A surface of helices rich in alanine and leucine gives a binder few polar groups to pair with, and its small methyl groups reward only a close fit. This site on arsenate reductase posed that problem for a nanobody, along with neighbouring strands and charged residues to accommodate. All structures and changes in binding described here were computed, and none was confirmed by measurement.

Target sequence: MVVIHHNPDCGTSRNVLNIIKAAGYTPTVIEYLKEGWTKAQLLALFAATNLTPKTALRVSKSPAQELGLLSEDVTEETILEAMLEYPILVNRPIVCSEKGVKLCRPSETVLDLLEKWPEDEFYKEDGERVITTA

Starting nanobody: AVQLQASGGGFVQPGGSLRLSCAASGFTSNNYVIGWFRQAPGKEREFVSYINWSGGRTYYEDSVKGRFTISRDNSKNTVYLQMNSLRAEDTATYYCAALSYNYRTPLVDEYWGQGTQVTVSS

Residues are numbered sequentially along each chain, without an antibody numbering scheme. Each trial mutated the baseline, meaning the best nanobody so far, and was compared with it.

Trial 1 changed Arg57 to Tyr in CDR2 and Ser100 to Ile in CDR3. Arg57 had rested on target Thr52, while Ser100 had only grazed target Ala44. In this variant, interaction with the target was predicted to be essentially unaffected, and the baseline stayed. Both new residues repeated the old contacts, and binder Arg104 met target Met1. The added hydrophobic surface apparently found little to cover.

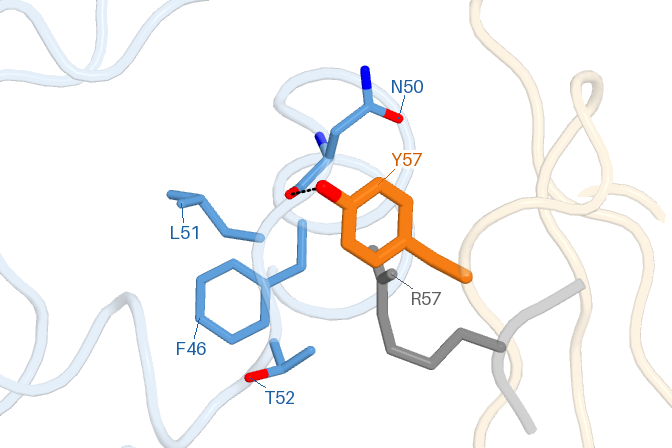
Arg57 to Tyr near target Leu51 and Thr52, with the old side chain in gray, the new one in orange and target residues in blue. Each close-up shows one of several predicted models, with close polar atoms joined by dashes; the discussion ignores those that don't recur across predictions.

Trial 2 combined Ser100 to Gly with Tyr103 to Arg, both in CDR3. Ser100 had brushed target Ala44, and Tyr103 had lain against target Met1, Ser97 and Glu98. Predicted affinity was compromised. The variant could not be placed reliably on the target, so its contacts were unknown. Losing the aromatic ring or loosening the loop with glycine could each have been responsible.

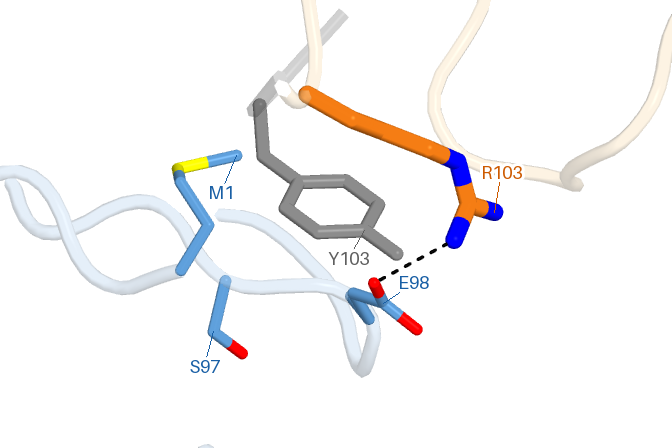
Tyr103 to Arg beside target Met1, Ser97 and Glu98.

Trial 3 paired Arg57 to Tyr with Val108 to Leu in CDR3. Arg57 had touched target Thr52, and Val108 had fitted against Ala40, Gln41 and Ala44 on a target helix. Affinity was estimated to be lower than the baseline's, and no dependable model of the complex emerged. Since Tyr57 had been tolerated in trial 1, crowding by the longer leucine was the likelier cause, though it was not tested alone.

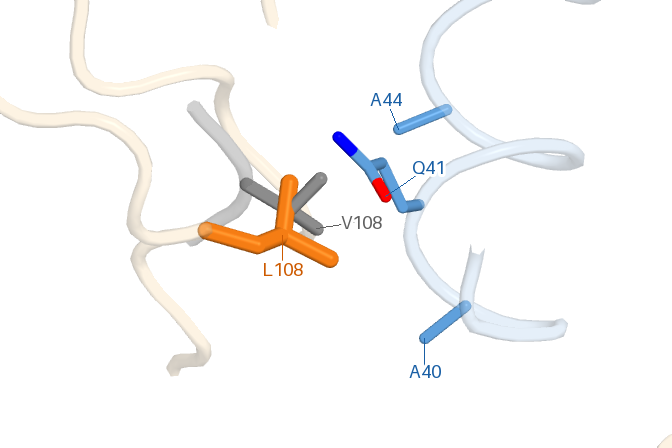
Val108 to Leu with target Ala40, Gln41 and Ala44.

Trial 4 changed Val33 to Met in CDR1 and Tyr50 to Asn in CDR2. The old residues had covered target Ala47 and Leu43, respectively. For predicted binding, the pair was very harmful. The binding geometry was uncertain, but asparagine would offer leucine much less nonpolar surface than a ring, and methionine may have been too long for valine's space.

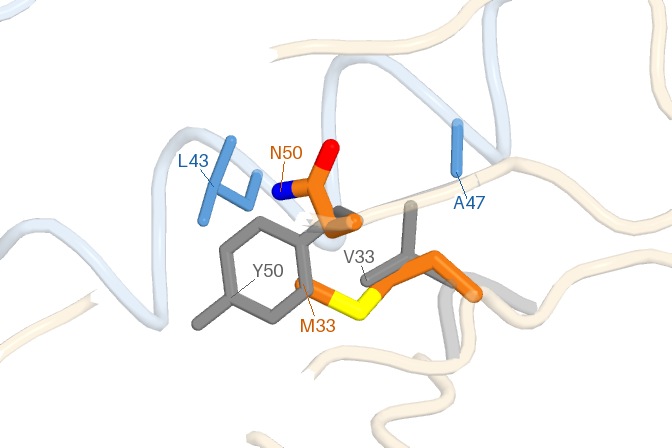
Val33 to Met and Tyr50 to Asn near target Leu43 and Ala47, with the variant overlaid on the earlier design's pose.

Trial 5 made two CDR3 mutations, Leu99 to Ile and Pro106 to Gly. Leu99 had contacted target Ala40 and Leu43, while Pro106 had no consistent partner. With both installed, the nanobody was predicted to be a superior binder, and it became the baseline. The Gly106 backbone hydrogen-bonded to target Gln41 and binder Tyr101 reached target His5, although Ile99 lacked the Leu43 contact and binder Val108 left target Ala44. Removing proline frees a backbone NH and relaxes the chain, which may have outweighed those losses.

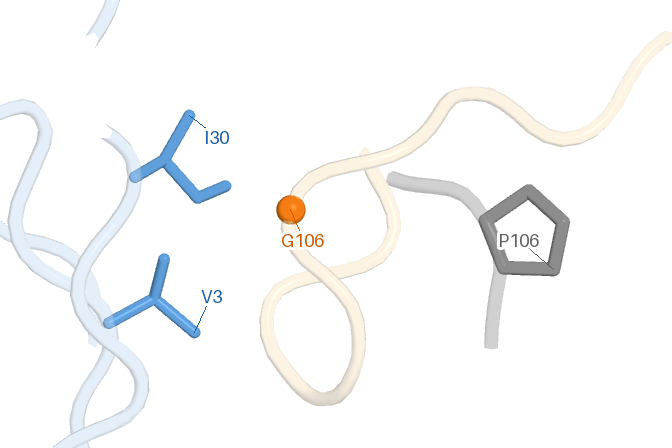
Pro106 to Gly near target Val3 and Ile30, with the earlier binder overlaid on the variant's pose.

Trial 6 changed Tyr101 to Leu in CDR3. The tyrosine had hydrogen-bonded to target His5 and nestled among His5, Ala44, Leu45 and Cys96. Modelled interaction was about the same under this mutation, which was not kept. Leu101 touched only target Leu45, and binder Tyr103 moved from target Ser97 and Glu98 to Val101. Either that shift compensated, or the tyrosine's contacts had been worth less than they looked.

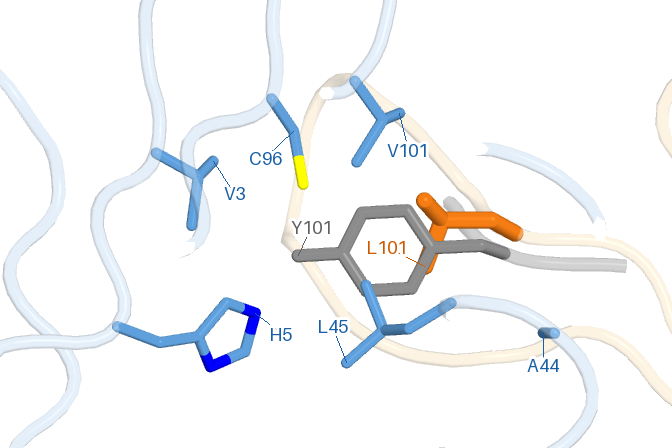
Tyr101 to Leu among target His5, Ala44, Leu45 and Cys96.

Trial 7 changed Glu110 to Arg, at a CDR3 position that had only skimmed target Ala40. Predicted affinity was severely compromised, and the variant had no trustworthy placement. So slight a contact did not explain the loss. The charge reversal might have repelled target Lys39 or disturbed the loop's own shape.

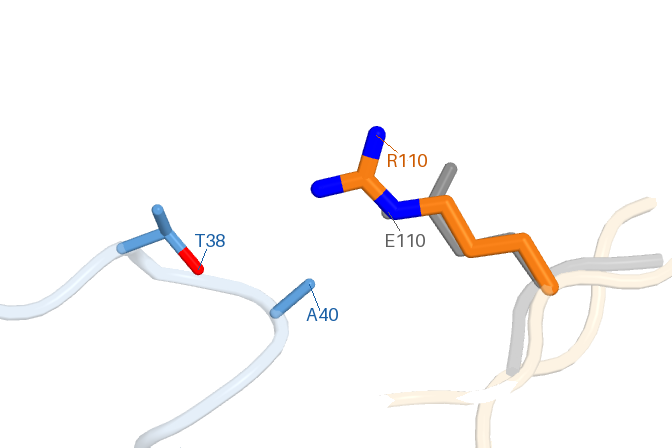
Glu110 to Arg near target Thr38 and Ala40.

Trial 8 changed Tyr59 to Asn in CDR2, where the ring had bridged target Leu43 and Pro53. The variant's estimated affinity was far below the baseline's. Its contacts could not be assigned with confidence, but a short polar amide probably could not span those two nonpolar side chains.

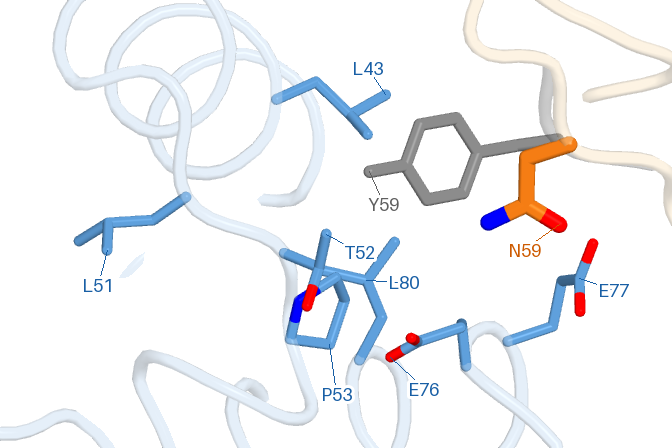
Tyr59 to Asn near target Leu43, Pro53 and Glu76, with the variant overlaid on the earlier design's pose.

Trial 9 changed Asn52 to Glu in CDR2, where asparagine had leaned on target Ala47. The mutation was beneficial for computed binding and entered the baseline. Glu52 met the same alanine and gained no polar partner, so the contacts gave no clear reason. Its extra methylene may have covered the methyl group better.

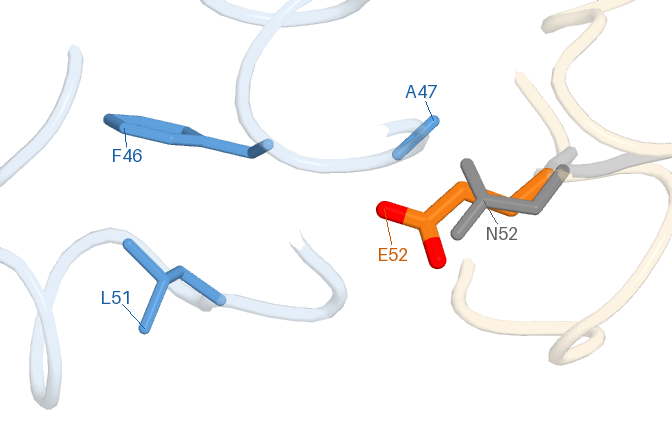
Asn52 to Glu beside target Phe46, Ala47 and Leu51.

Trial 10 changed that residue again, Glu52 to Ser, at its contact with target Ala47. With serine installed, the nanobody was expected to be a far inferior binder, so glutamate stayed. Ser52 scarcely reached the alanine. The order of glutamate, asparagine and serine suggested that reach mattered here, although a role for charge was not excluded.

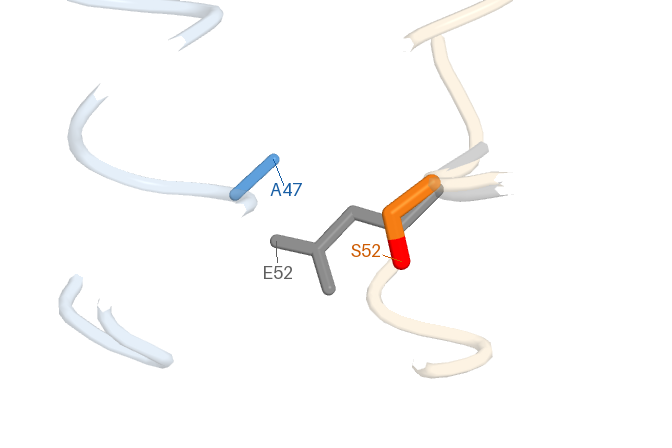
Glu52 to Ser beside target Ala47, with the earlier binder overlaid on the variant's pose.

Trial 11 combined Ile99 to Leu with Tyr101 to His. Ile99 had touched target Ala40, and Tyr101 had held its hydrogen bond to target His5 alongside Ala44, Leu45 and Cys96. Interaction was predicted to be strongly favoured, and this variant became the baseline. Leu99 regained target Leu43, His101 settled on target Ala44 and Ala48, and binder Val108 returned to Ala44. The backbone bond from binder Gly106 switched from target Gln41 to His5. Together the mutations seemed to seat CDR3 more fully along the helix, but their shares could not be separated.

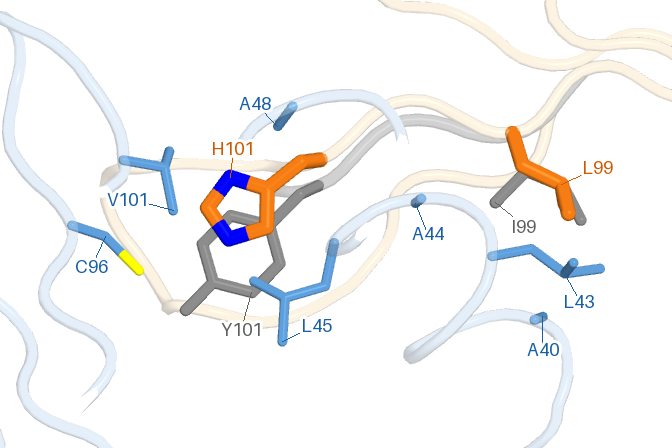
Ile99 to Leu and Tyr101 to His with target Ala40, Leu43, Ala44 and Ala48.

Trial 12 changed Tyr59 to Pro and Ser100 to Tyr. In this baseline Tyr59 had spread over target Leu43, Pro53, Glu76 and Glu77, while Ser100 had still hardly met target Ala44. Computed affinity was badly compromised. Pro59 made no lasting contact, and Tyr100 engaged no more than serine had. Target Glu77 also lost a hydrogen bond to the backbone of binder Tyr60 and a salt bridge to binder Lys65. The damage clustered around position 59, making proline the likelier cause.

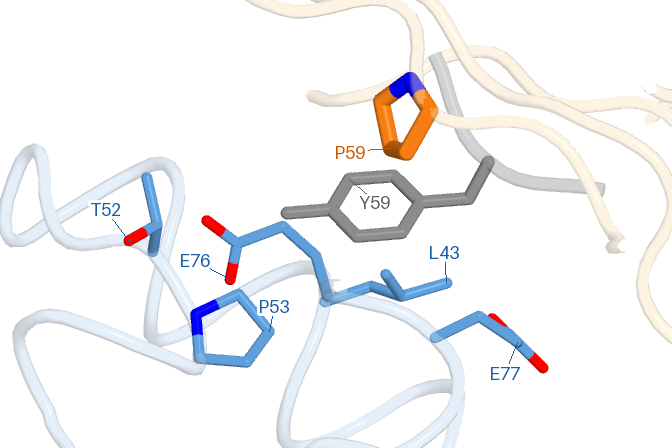
Tyr59 to Pro among target Leu43, Pro53, Glu76 and Glu77.

Trial 13 paired His101 to Leu with Gly106 to Met. His101 had covered target Ala44 and Ala48, and the Gly106 backbone had bonded to target His5. The pair was predicted to be very harmful to binding. Leu101 instead met target Leu45, and Met106 met target Val3 and Cys96. Binder Arg57 gained a hydrogen bond to the backbone of target Leu51, and binder Arg104 a salt bridge to target Glu98. However, binder Phe47 left target Lys39, and binder Tyr103 shifted as in trial 6. The new contacts apparently could not repay the disturbed seating.

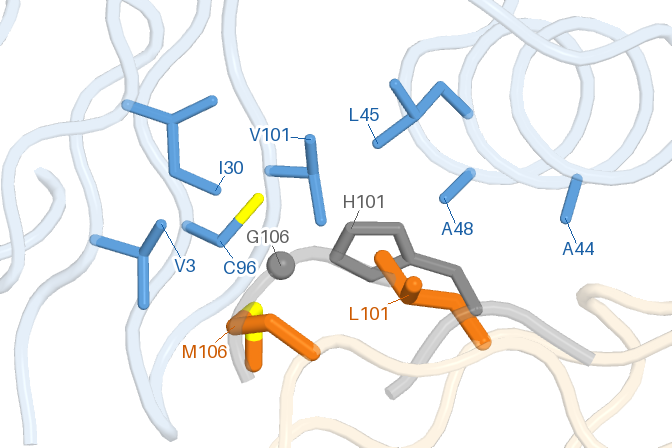
His101 to Leu and Gly106 to Met with target Val3, Ala44, Leu45, Ala48 and Cys96.

Trial 14 changed Arg57 to Lys and Gly106 to Ala, whose target partners had been Thr52 and His5, respectively. With these installed, the nanobody was modelled as a much poorer binder. Lys57 kept its contact, but Ala106 touched target Val3 in place of the backbone bond, and binder His101 lost target Ala48. Taken with trial 13, this suggested that even a methyl group at position 106 displaced the loop, though neither trial isolated it.

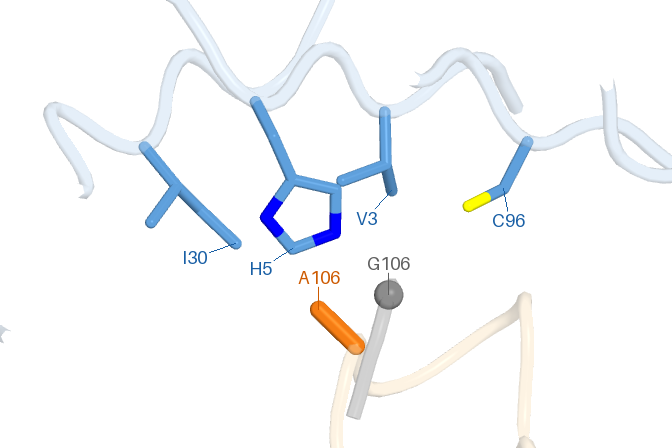
Gly106 to Ala near target Val3, His5, Ile30 and Cys96.

Trial 15 combined Asn31 to Phe in CDR1 with Leu107 to Arg in CDR3. Asn31 had rested on target Ala48, and Leu107 had lightly brushed target Ile30 and Gln41. Interaction was predicted to be disfavoured, and the baseline stayed. Phe31 kept the alanine contact, while Arg107 lay against target Ile30 and formed a salt bridge with target Glu35. Binder Gly106 lost its bond to target His5, which may have cost more than the salt bridge returned.

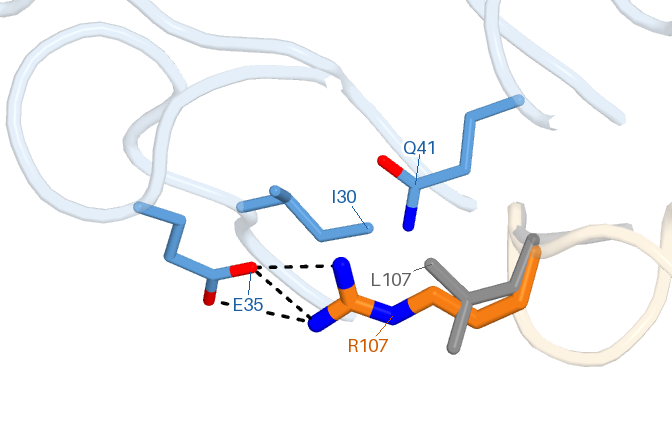
Leu107 to Arg with target Ile30, Glu35 and Gln41.

The best design overall was the one from trial 11, predicted to bind far better than the start and modelled with a confident interface. It carried Asn52 to Glu, Tyr101 to His and Pro106 to Gly, with position 99 back at leucine.

Final nanobody: AVQLQASGGGFVQPGGSLRLSCAASGFTSNNYVIGWFRQAPGKEREFVSYIEWSGGRTYYEDSVKGRFTISRDNSKNTVYLQMNSLRAEDTATYYCAALSHNYRTGLVDEYWGQGTQVTVSS

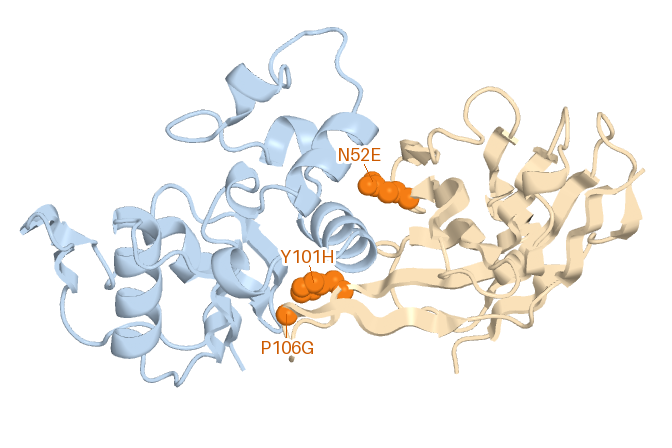
The whole final complex, with the target in pale blue, the binder in pale orange and side chains that differ from the start as orange spheres.

The predictions favoured close coverage of the target helix from Ala40 to Ala48. On the binder, that meant leucine at 99 together with histidine at 101, a compact valine at 108 and a side chain with glutamate's reach at 52. They also favoured an aromatic ring at binder position 59 over target Leu43 and Pro53, and probably rings at 50 and 103. Polar contacts in the best model came from framework Tyr60 and Lys65 to target Glu77, and from the backbone of a glycine at 106 to target His5.

Binder positions 57 and 100 looked more tolerant. The clearest things to avoid were a short polar residue at 59, serine at 52 and arginine in place of Glu110, while paired mutations also argued against a side chain at 106. Extra bulk and new salt bridges brought no predicted gain when they came at the expense of the existing fit.